# Reading an antibody interface on a bacterial cyclase domain

The surface this antibody Fv covers consists of a largely hydrophobic helix face, a neighboring strand with exposed backbone, and a polar, charged patch farther along the helix. It belongs to an adenylate/guanylate cyclase domain-containing protein from Alphaproteobacteria.

Target: MIDAKPQRRLAAILAADVVGHSRLMGKDEEGTLAALTSHHVDLIEPCIAEHQGRLVKTTGDGLLVEFASVVDAVRCAVAVQEGMRPRNAEMPEDKQILF

Starting design: VH: QVQLVQSGPEVKKPGASVKVSCKASGYTFTGDGMSWVRQAPGQGLEWLGWINTNNGNTNYAQKFQGRVTMTTDTSTSTASMELRSLRSDDTAVYYCARAIQLTATIIAADGVIFFYPWGQGTLVTVSS VL: DIQMTQSPVSLSASVGDRVTITCRASQSVGDSLNWYQQKPGRAPKLLIYYAEILQTGGPSRFSGRGSETEFSLTISSLQPEDFATYYCQQAYSYPFTFGQGTKLEIK

Predicted starting complex, target first:
């Protein structure tokens, strides 16, 4: 059957926050915002789309994503966490961004 | 190119101690766990415990409590496991393995923990 | 401790066969169940995590199913490189325990 309007019950919510967001912003606000924006555009948003997630909300230090299944949420979370490793490997430890 | 490279084989007598090291490269050492797993010849896998590389907290399997110590050195990206009061039935290949634990919160999900990658293994032989 | 029991302990099969290995937990582990492959003389290698998620780069012929206490690993069409020992492992509660292993051999 064709669903004319997607009405999805929430199956899984992924919530992630940037560890030490205030510290990072206090040290280098423009650099931190640029890095976070890059991670969102180049890694996080593609991962969400690839795993059929719906971005519900972003804040300066976090995000909330809805998925149809727990498995999709787990796949996406692992992909983002592992994708951040090479990005952080290029950075000094005190500038690394952890979710 | 994530790698775990372990120290070489050891031959020990009963009652001695052994320390196996595991050097990580190709990833940020802090942030994940490091598990230690052993395999006696012809036998299956047995988890000894793991260490949190951020704060040094450990959890040891009860069987090894009191005989095992796990440590990390973040300046060299190295984890170590020491097993004391060795017996002949401690003869085994000892593996380190990066323990990945999800930090994001997923509602209705159980904890997500798995071991990848593993070091090449270190044979420890205990013989009189 | 949560005991993990694999069945069968060993299995002979031909290239091209469909193979299923089972793993039973002594109490519920939710979906916190992983599968590892180990070839002789080699370290174990992660195949499946969280009951059904294939590790990146893993062959699509491997699949996992199950929840709670009953799990299975299926190889849809056995290849020569799949002859190995397979271990399930629960990651629900300490100590993280492994099944005793299933050795898959060429017939």
């Amino acid at each position: 059957m064709i669903d004319a309007k997607p009405q999805r019950r929430l199956a899984a919510i992924l919530a992630a926050d940037v560890v030490g967001h205030s510290r990072l912003m206090g040290k280098d606000e423009e650099g931190t915002l640029a890095a976070l924006t890059s991670h969102h555009v180049d890694l996080i948003e593609p991962c969400i789309a690839e795993h059929q997630g719906r971005l519900v909300k972003t804040t300066g230090d976090g995000l909330l994503v809805e998925f149809a299944s727990v498995v999709d949420a787990v796949r996406c979370a692992v992909a983002v966490q592992e994708g951040m490793r090479p990005r952080n490997a290029e950075m000094p430890e005190d500038k690394q961004i952890l979710f | 190119q994530v790698q775990l490279v372990q120290s070489g084989p050891e031959v020990k007598k009963p009652g001695a101690s052994v320390k196996v090291s595991c050097k990580a490269s190709g990833y940020t050492f802090t942030g994940d766990g490091m598990s230690w797993v052993r395999q006696a010849p012809g036998q299956g896998l047995e988890w000894l415990g793991w260490i949190n590389t951020n704060n040094g907290n450990t959890n040891y399997a009860q069987k090894f409590q009191g005989r095992v110590t796990m440590t990390t050195d973040t300046s060299t990206s190295t984890a170590s496991m020491e097993l004391r009061s060795l017996r002949s039935d401690d003869t085994a290949v000892y593996y380190c393995a990066r323990a990945i634990q999800l930090t994001a919160t997923i509602i209705a999900a159980d904890g997500v923990i798995f071991f990848y990658p593993w070091g090449q293994g270190t044979l420890v032989t205990v013989s009189s | 401790d949560i005991q993990m029991t694999q069945s069968p302990v060993s299995l002979s099969a031909s290239v091209g066969d469909r193979v299923t290995i089972t793993c039973r937990a002594s109490q519920s582990v939710g979906d916190s169940l992983n599968w590892y492959q180990q070839k002789p003389g080699r370290a174990p290698k992660l195949l499946i995590y969280y009951a059904e998620i294939l590790q990146t780069g893993g062959p699509s012929r491997f699949s996992g199913r199950g929840s709670e206490t009953e799990f299975s690993l299926t190889i849809s069409s056995l290849q020569p490189e799949d002859f190995a020992t397979y271990y399930c492992q629960q990651a629900y509660s300490y100590p993280f325990t492994f099944g005793q292993g299933t050795k898959l051999e060429i017939k």

All structures and changes in binding here are computed, and none is confirmed by measurement. Numbering runs sequentially along each chain, without an antibody numbering scheme. Binder residues are marked heavy or light, and unmarked residues are the target's.

At the start, CDR-H3 hydrogen-bonds to the strand at I13 and A15 and lies against the helix from A73 to Q81. The light chain covers V70, V71, V74, R75 and V78. Heavy R98 and heavy D32 form salt bridges with E82 and R85, respectively. Each candidate is compared with the parent sequence, the best design up to that point.

## Candidate 1

Here heavy R98→D, I107→V and V112→L with light I53→R sharply lower predicted binding. The complex cannot be modeled reliably, so explanations rest on the parent sequence. Heavy D98 would face E82 with a like charge, and light R53 would bring positive charge to V71, V74 and R75, where isoleucine offers a nonpolar surface.

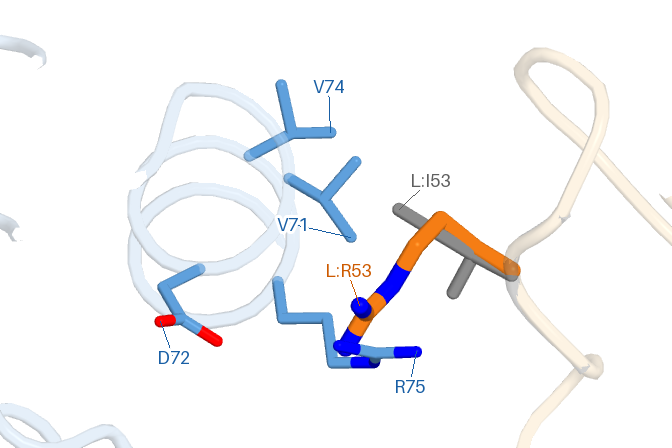
Light I53→R, overlaid on the earlier pose near V71, D72, V74 and R75, with the old side chain gray, the new one orange and target residues blue. Only one of the repeated predictions is pictured each time, with dashes for its possible hydrogen bonds; the text counts only contacts that most of the models share.

## Candidate 2

With heavy M34→I and I107→E and light Y94→F, the predicted grip is about as tight as before. Heavy 107 gives up side-chain packing against I13 but keeps its backbone hydrogen bond there, suggesting that the main chain matters more. The other two positions have no lasting target contact. The parent sequence stays.

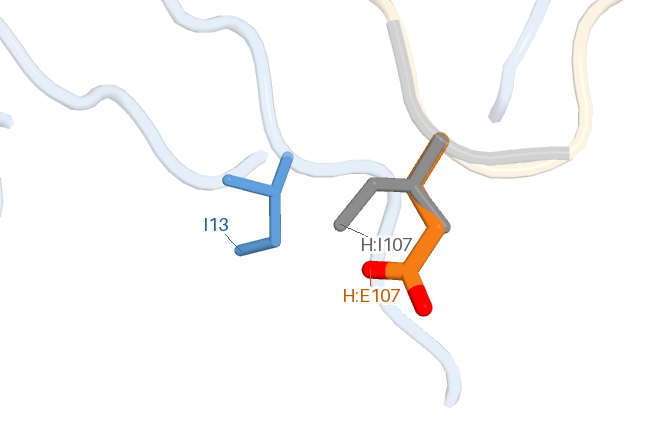
Heavy I107→E beside I13.

## Candidate 3

Assessed with heavy A104→M and I107→E, the binder is predicted to far outperform the parent sequence. Alanine at heavy 104 only grazes the target, whereas methionine nestles among L14, A16, A77, V80, Q81 and F99. Its flexible, nonpolar chain seems to fill a pocket between strand and helix. Heavy I107→E also appears in the neutral candidate 2, so methionine is the likely cause. Although light Y50 loses contact with V70, both edits carry forward.

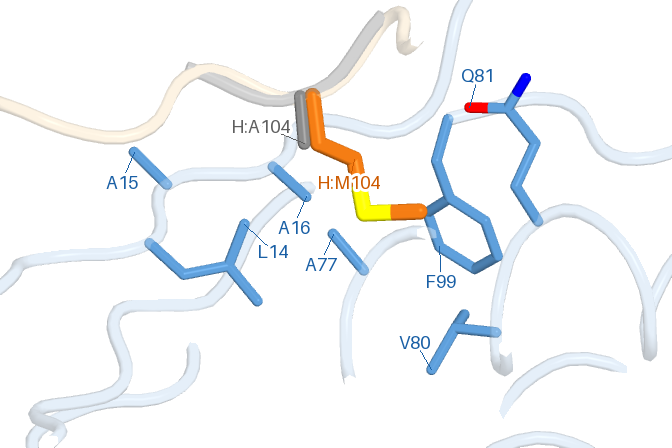
Heavy A104→M among L14, A15, A16, A77, V80, Q81 and F99.

## Candidate 4

What is modeled here is heavy T28→A, G31→A and I113→V with light Y94→F, and the set appears to enhance binding. Unlike glycine, heavy A31 rests against R85 and hydrogen-bonds to it through its backbone. Heavy 28 remains peripheral, and the other two stay off the target. The R85 contacts offer a plausible explanation, though no edit is isolated. All four carry forward.

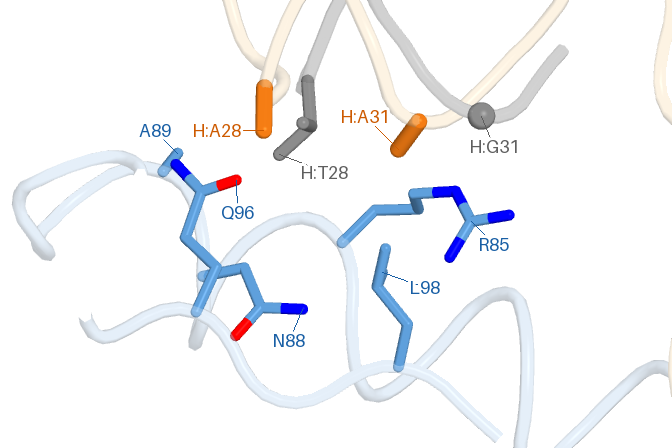
Heavy T28→A and G31→A near R85, N88, A89, Q96 and L98.

## Candidate 5

The predicted affinity with heavy N57→D, A108→G and G111→P is improved. The contacts do not explain why: heavy 108 skims V70 before and after, and the others make no steady contact. Glycine permits unusual backbone angles and proline restricts them, so CDR-H3 may adopt its bound shape more readily. All three edits join the parent sequence.

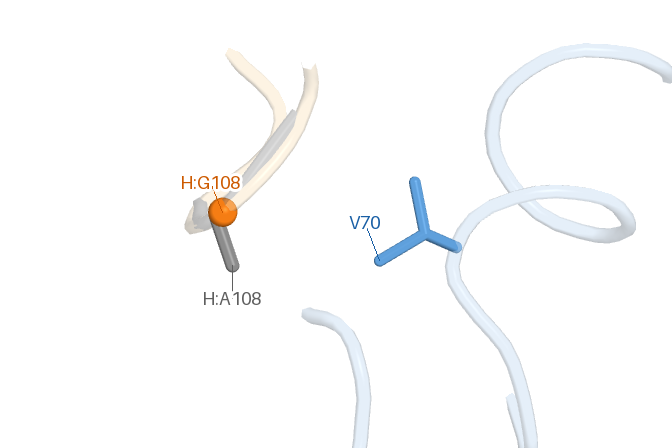
Heavy A108→G near V70.

## Candidate 6

Carrying heavy A28→S, D32→G and A109→I, the binder is predicted to bind less well than the parent sequence. Glycine at heavy 32 forfeits the salt bridge and packing with R85, a likely cost, while heavy 28 and 109 remain marginal. Packing also lapses between heavy A31 and R85, heavy L102 and Q81, and light Y50 and V70. The edits are dropped.

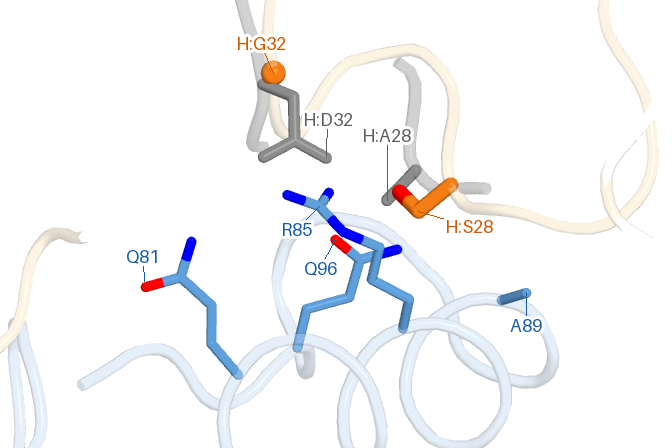
Heavy A28→S and D32→G near Q81, R85, A89 and Q96.

## Candidate 7

Here heavy T53→P and Q101→T keep predicted binding steady. Heavy 101 hydrogen-bonds to Q81 through its backbone, which threonine supplies as well as glutamine does. Heavy 53 stays clear of the target. Neither edit is kept.

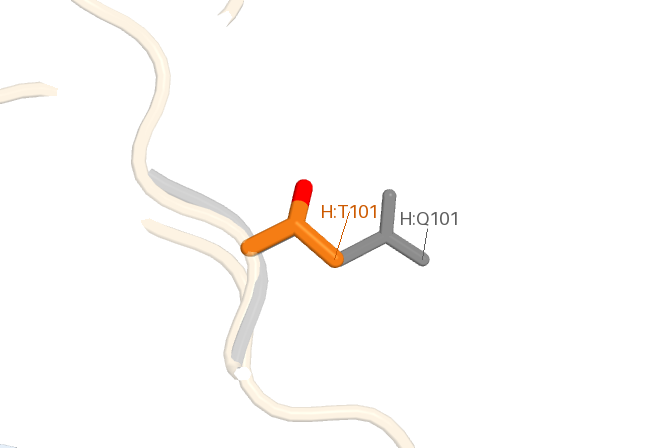
Heavy Q101→T, with no target residue close enough to draw.

## Candidate 8

With heavy L102→R and T103→F and heavy F114→Y, the predicted grip is much looser. No dependable bound structure emerges. Arginine would put a charge where leucine meets A77, V78 and Q81, and phenylalanine lacks the hydroxyl that lets heavy T103 bond to Q81 and the F99 backbone. Tyrosine adds polarity near V78. Any of these could contribute.

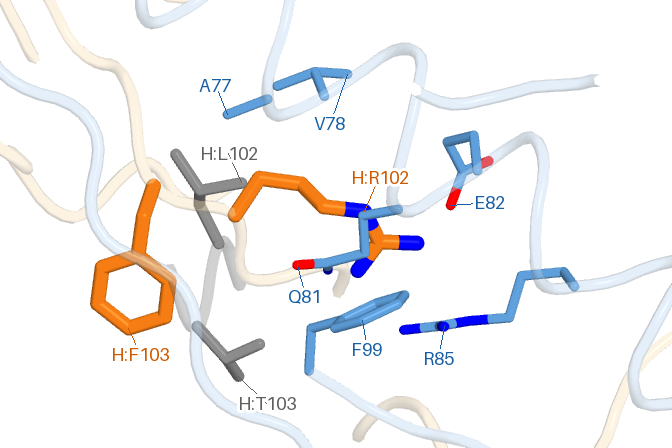
Heavy T103→F and L102→R, overlaid on the earlier pose near A77, V78, Q81, E82, R85 and F99.

## Candidate 9

Assessed with heavy I100→K and A109→M, the binder falls far below the parent sequence in predicted binding. Both positions gain contacts: lysine forms a salt bridge with E82, and methionine reaches V74. However, heavy A31 loses its hydrogen bond to R85, and heavy D32 its packing there. The new contacts may come at the expense of the CDR-H1 fit.

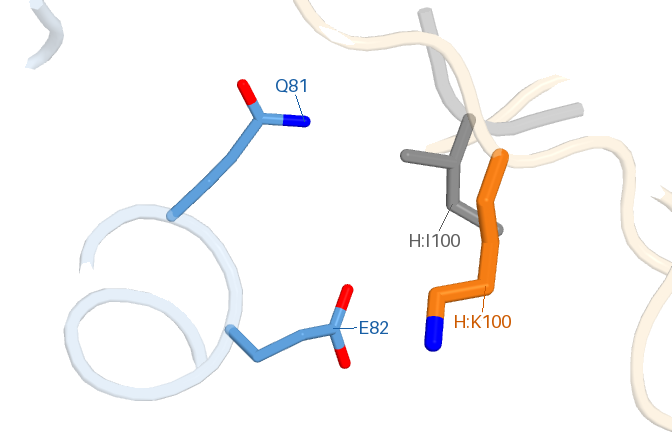
Heavy I100→K beside Q81 and E82.

## Candidate 10

Modeling heavy I100→A, T105→S and G108→L with light Y49→G suggests greatly impaired binding. Light 49 loses its ring against V78, and heavy 100 its faint contact with Q81 and E82. Heavy S105 keeps the backbone bond to A15, and heavy L108 still only brushes V70. Heavy V2 now meets R85, but heavy A31 lets go of it. Lost helix coverage is one plausible cause.

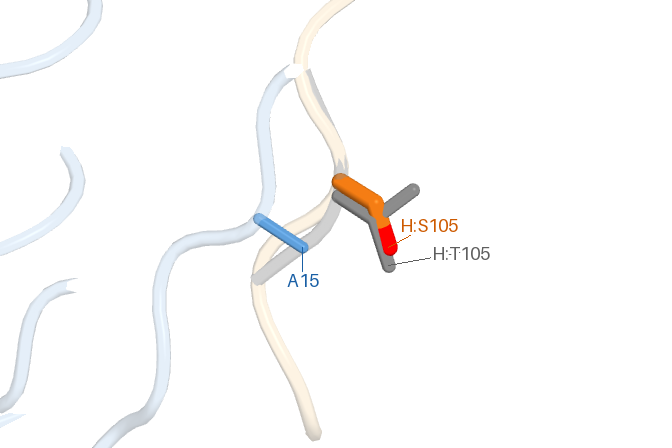
Heavy T105→S beside A15.

## Candidate 11

Predicted affinity with heavy D32→Y and M104→S and light E52→W is severely compromised. The binder's placement becomes uncertain. Small, polar serine would leave the pocket largely empty, tyrosine cannot replace the salt bridge to R85, and tryptophan adds bulk beside V71. Their shares of the loss cannot be separated.

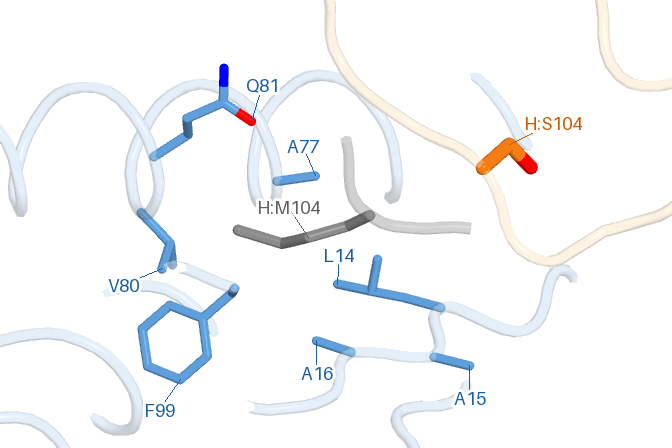
Heavy M104→S, overlaid on the earlier pose among L14, A15, A16, A77, V80, Q81 and F99.

## Candidate 12

Carrying heavy R98→K, T105→V and V112→I with light Y50→L, the binder is predicted to be much weaker. The heavy edits preserve their contacts with E82, A15 and V74, respectively. Light L50, however, hardly reaches V74, where tyrosine covers both V70 and V74. Heavy A31 and D32 also lose contacts with R85, and heavy L102 with Q81. Modest substitutions can apparently add up to a poorer fit.

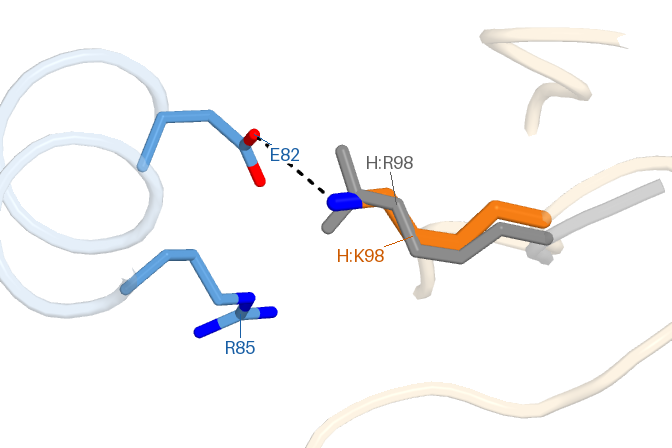
Heavy R98→K near E82 and R85.

## Candidate 13

Here heavy I100→Y and V112→W with light Y49→F and Y50→A steeply reduce predicted binding. No trustworthy pose is available to explain it. The large heavy-chain rings may crowd the helix near E82 and V74, while light A50 would uncover V70 and V74. Light F49 retains a ring that could still meet V78.

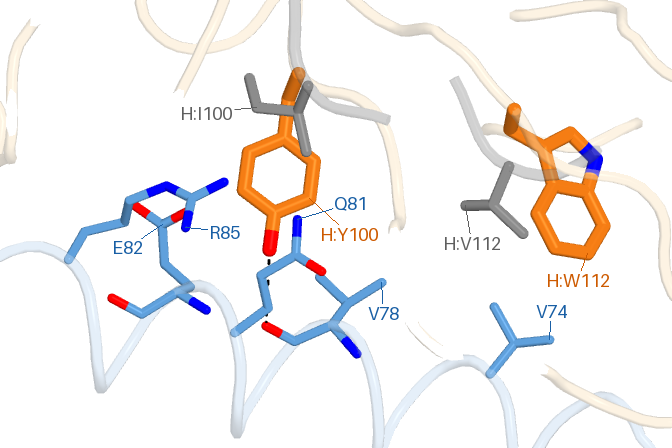
Heavy I100→Y and V112→W near V74, V78, Q81, E82 and R85.

## Candidate 14

With heavy T30→K, T103→H and A109→L and light I53→L, the predicted grip is far looser. Heavy K30 gains a salt bridge to E93, heavy L109 reaches V74, and light L53 keeps isoleucine's contacts. But heavy H103 retains only its backbone bond to Q81, losing threonine's side-chain bonds to Q81 and F99. Heavy E107 loses its bond to I13, heavy A31 its bond to R85, and heavy L102 its packing with Q81. These losses appear to outweigh the gains.

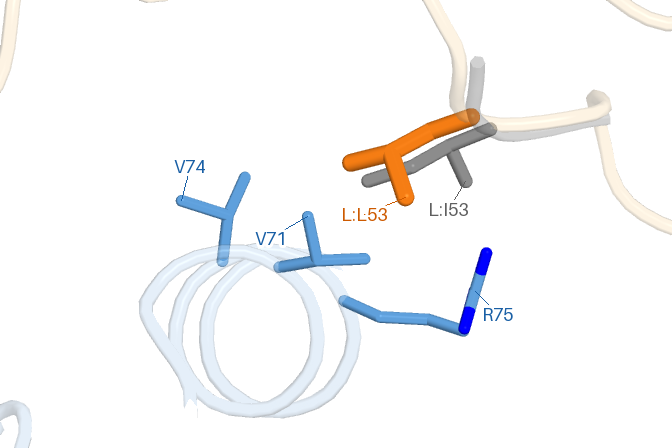
Light I53→L against V71, V74 and R75.

## Candidate 15

Assessed with heavy M104→W and light Y50→W, the binder is expected to underperform the parent sequence. Heavy W104 still occupies the pocket and reaches L63, but it loses Q81, as does heavy L102. Light W50 adds V71 to its contacts. Rigid rings may fit less comfortably despite their reach, though either edit could be responsible.

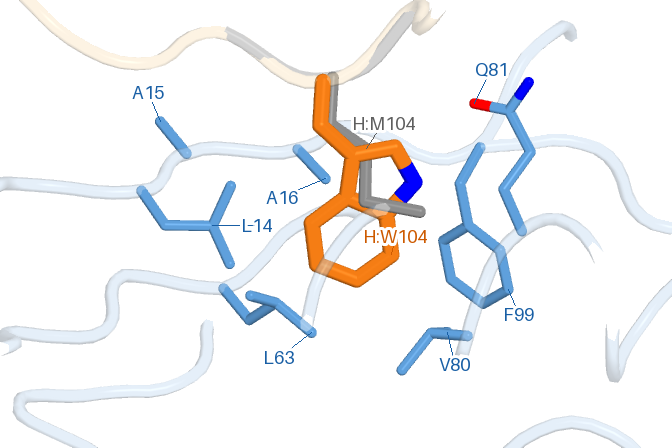
Heavy M104→W among L14, A15, A16, L63, V80, Q81 and F99.

## Candidate 16

The model with heavy D32→F, T105→Q and A109→G points to substantially impaired binding. Phenylalanine abandons R85 and merely grazes E82. Heavy A31 also releases R85, and heavy L102 loses Q81. Since heavy 105 keeps its bond to A15 and heavy 109 remains marginal, the missing aspartate is the leading suspect.

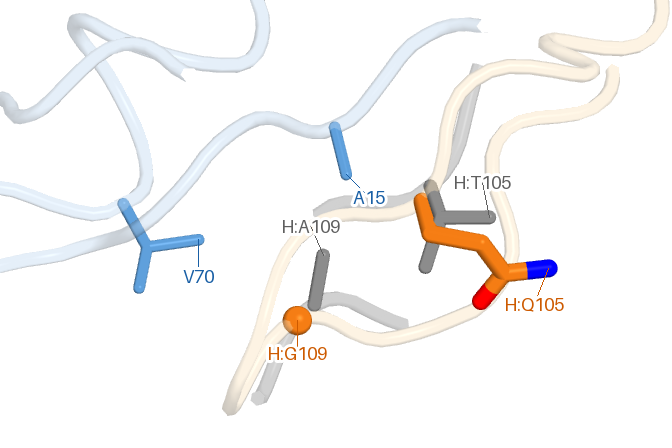
Heavy T105→Q and A109→G near A15 and V70.

## Candidate 17

Predicted affinity with heavy Q101→T and D110→G is essentially unaltered. As in candidate 7, the backbone bond to Q81 survives, and heavy 110 has no stable contact either way. Light Y50 slips off V70 without evident cost. The parent sequence stays.

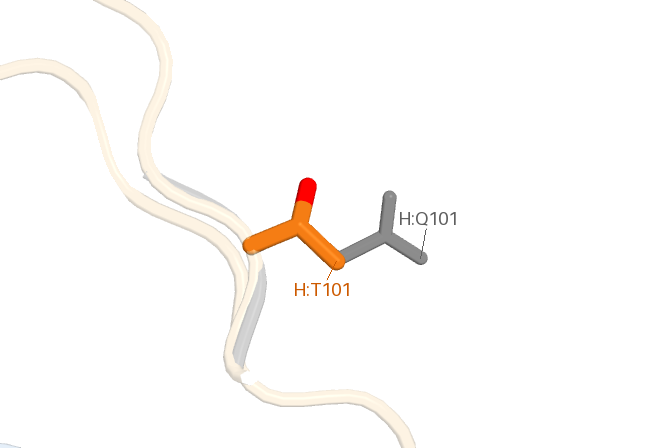
Heavy Q101→T, with no target residue within drawing range.

## Candidate 18

Carrying heavy D32→F and T105→P, the binder is predicted to be greatly weakened. Its bound arrangement cannot be established with confidence. Phenylalanine again removes the charge that pairs with R85. Proline lacks a backbone NH and constrains the chain, so it may disrupt the pairing with A15 that serine, valine and glutamine preserve.

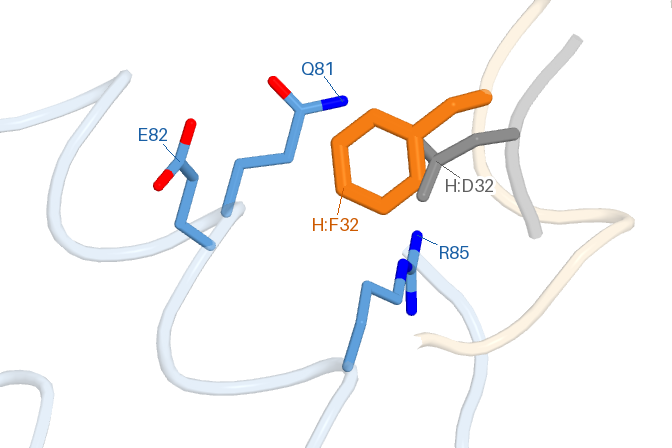
Heavy D32→F near Q81, E82 and R85.

## What this target asks of a binder

The best design is candidate 5, predicted to bind far better than the start, with a confidently modeled interface. It carries heavy T28→A, G31→A, N57→D, A104→M, I107→E, A108→G, G111→P and I113→V, plus light Y94→F.

Final design: VH: QVQLVQSGPEVKKPGASVKVSCKASGYAFTADGMSWVRQAPGQGLEWLGWINTNNGDTNYAQKFQGRVTMTTDTSTSTASMELRSLRSDDTAVYYCARAIQLTMTIEGADPVVFFYPWGQGTLVTVSS VL: DIQMTQSPVSLSASVGDRVTITCRASQSVGDSLNWYQQKPGRAPKLLIYYAEILQTGGPSRFSGRGSETEFSLTISSLQPEDFATYYCQQAYSFPFTFGQGTKLEIK

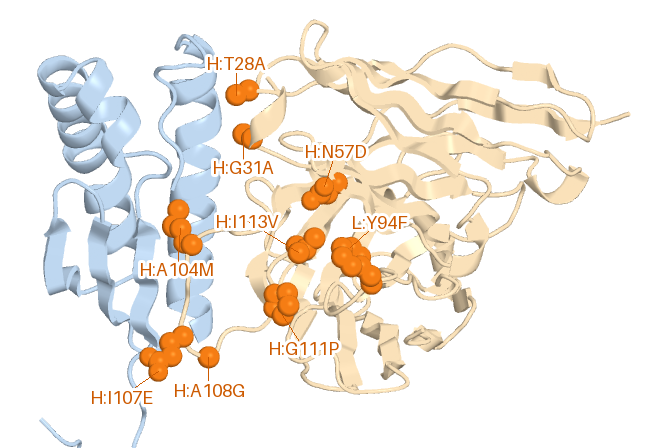
The final complex, with the target pale blue, the binder pale orange and side chains that differ from the start as orange spheres.

The predictions favor a flexible hydrophobic side chain at heavy 104, with methionine filling the pocket around L14, A16, A77, V80 and F99. Beside it, they favor threonine at heavy 103 for hydrogen bonding, and a backbone able to pair with A15 and I13 at heavy 105 and 107. The side chains at heavy 101 and 107 appear to have some freedom.

Along the helix, the favored design keeps nonpolar residues at heavy 102, 106, 112 and 114 and light 53, with tyrosines at light 49 and 50. At the charged patch, it pairs heavy R98 with E82, and heavy A31 and D32 with R85. Every candidate that replaces heavy D32 fares worse, though always alongside other edits.

Because edits arrive in groups, the cautions are inferences. The predictions argue against putting charge on the hydrophobic helix face, stripping away the light-chain rings, forcing in bulkier ones, placing proline at heavy 105, or gaining peripheral contacts at the cost of those with Q81 and R85.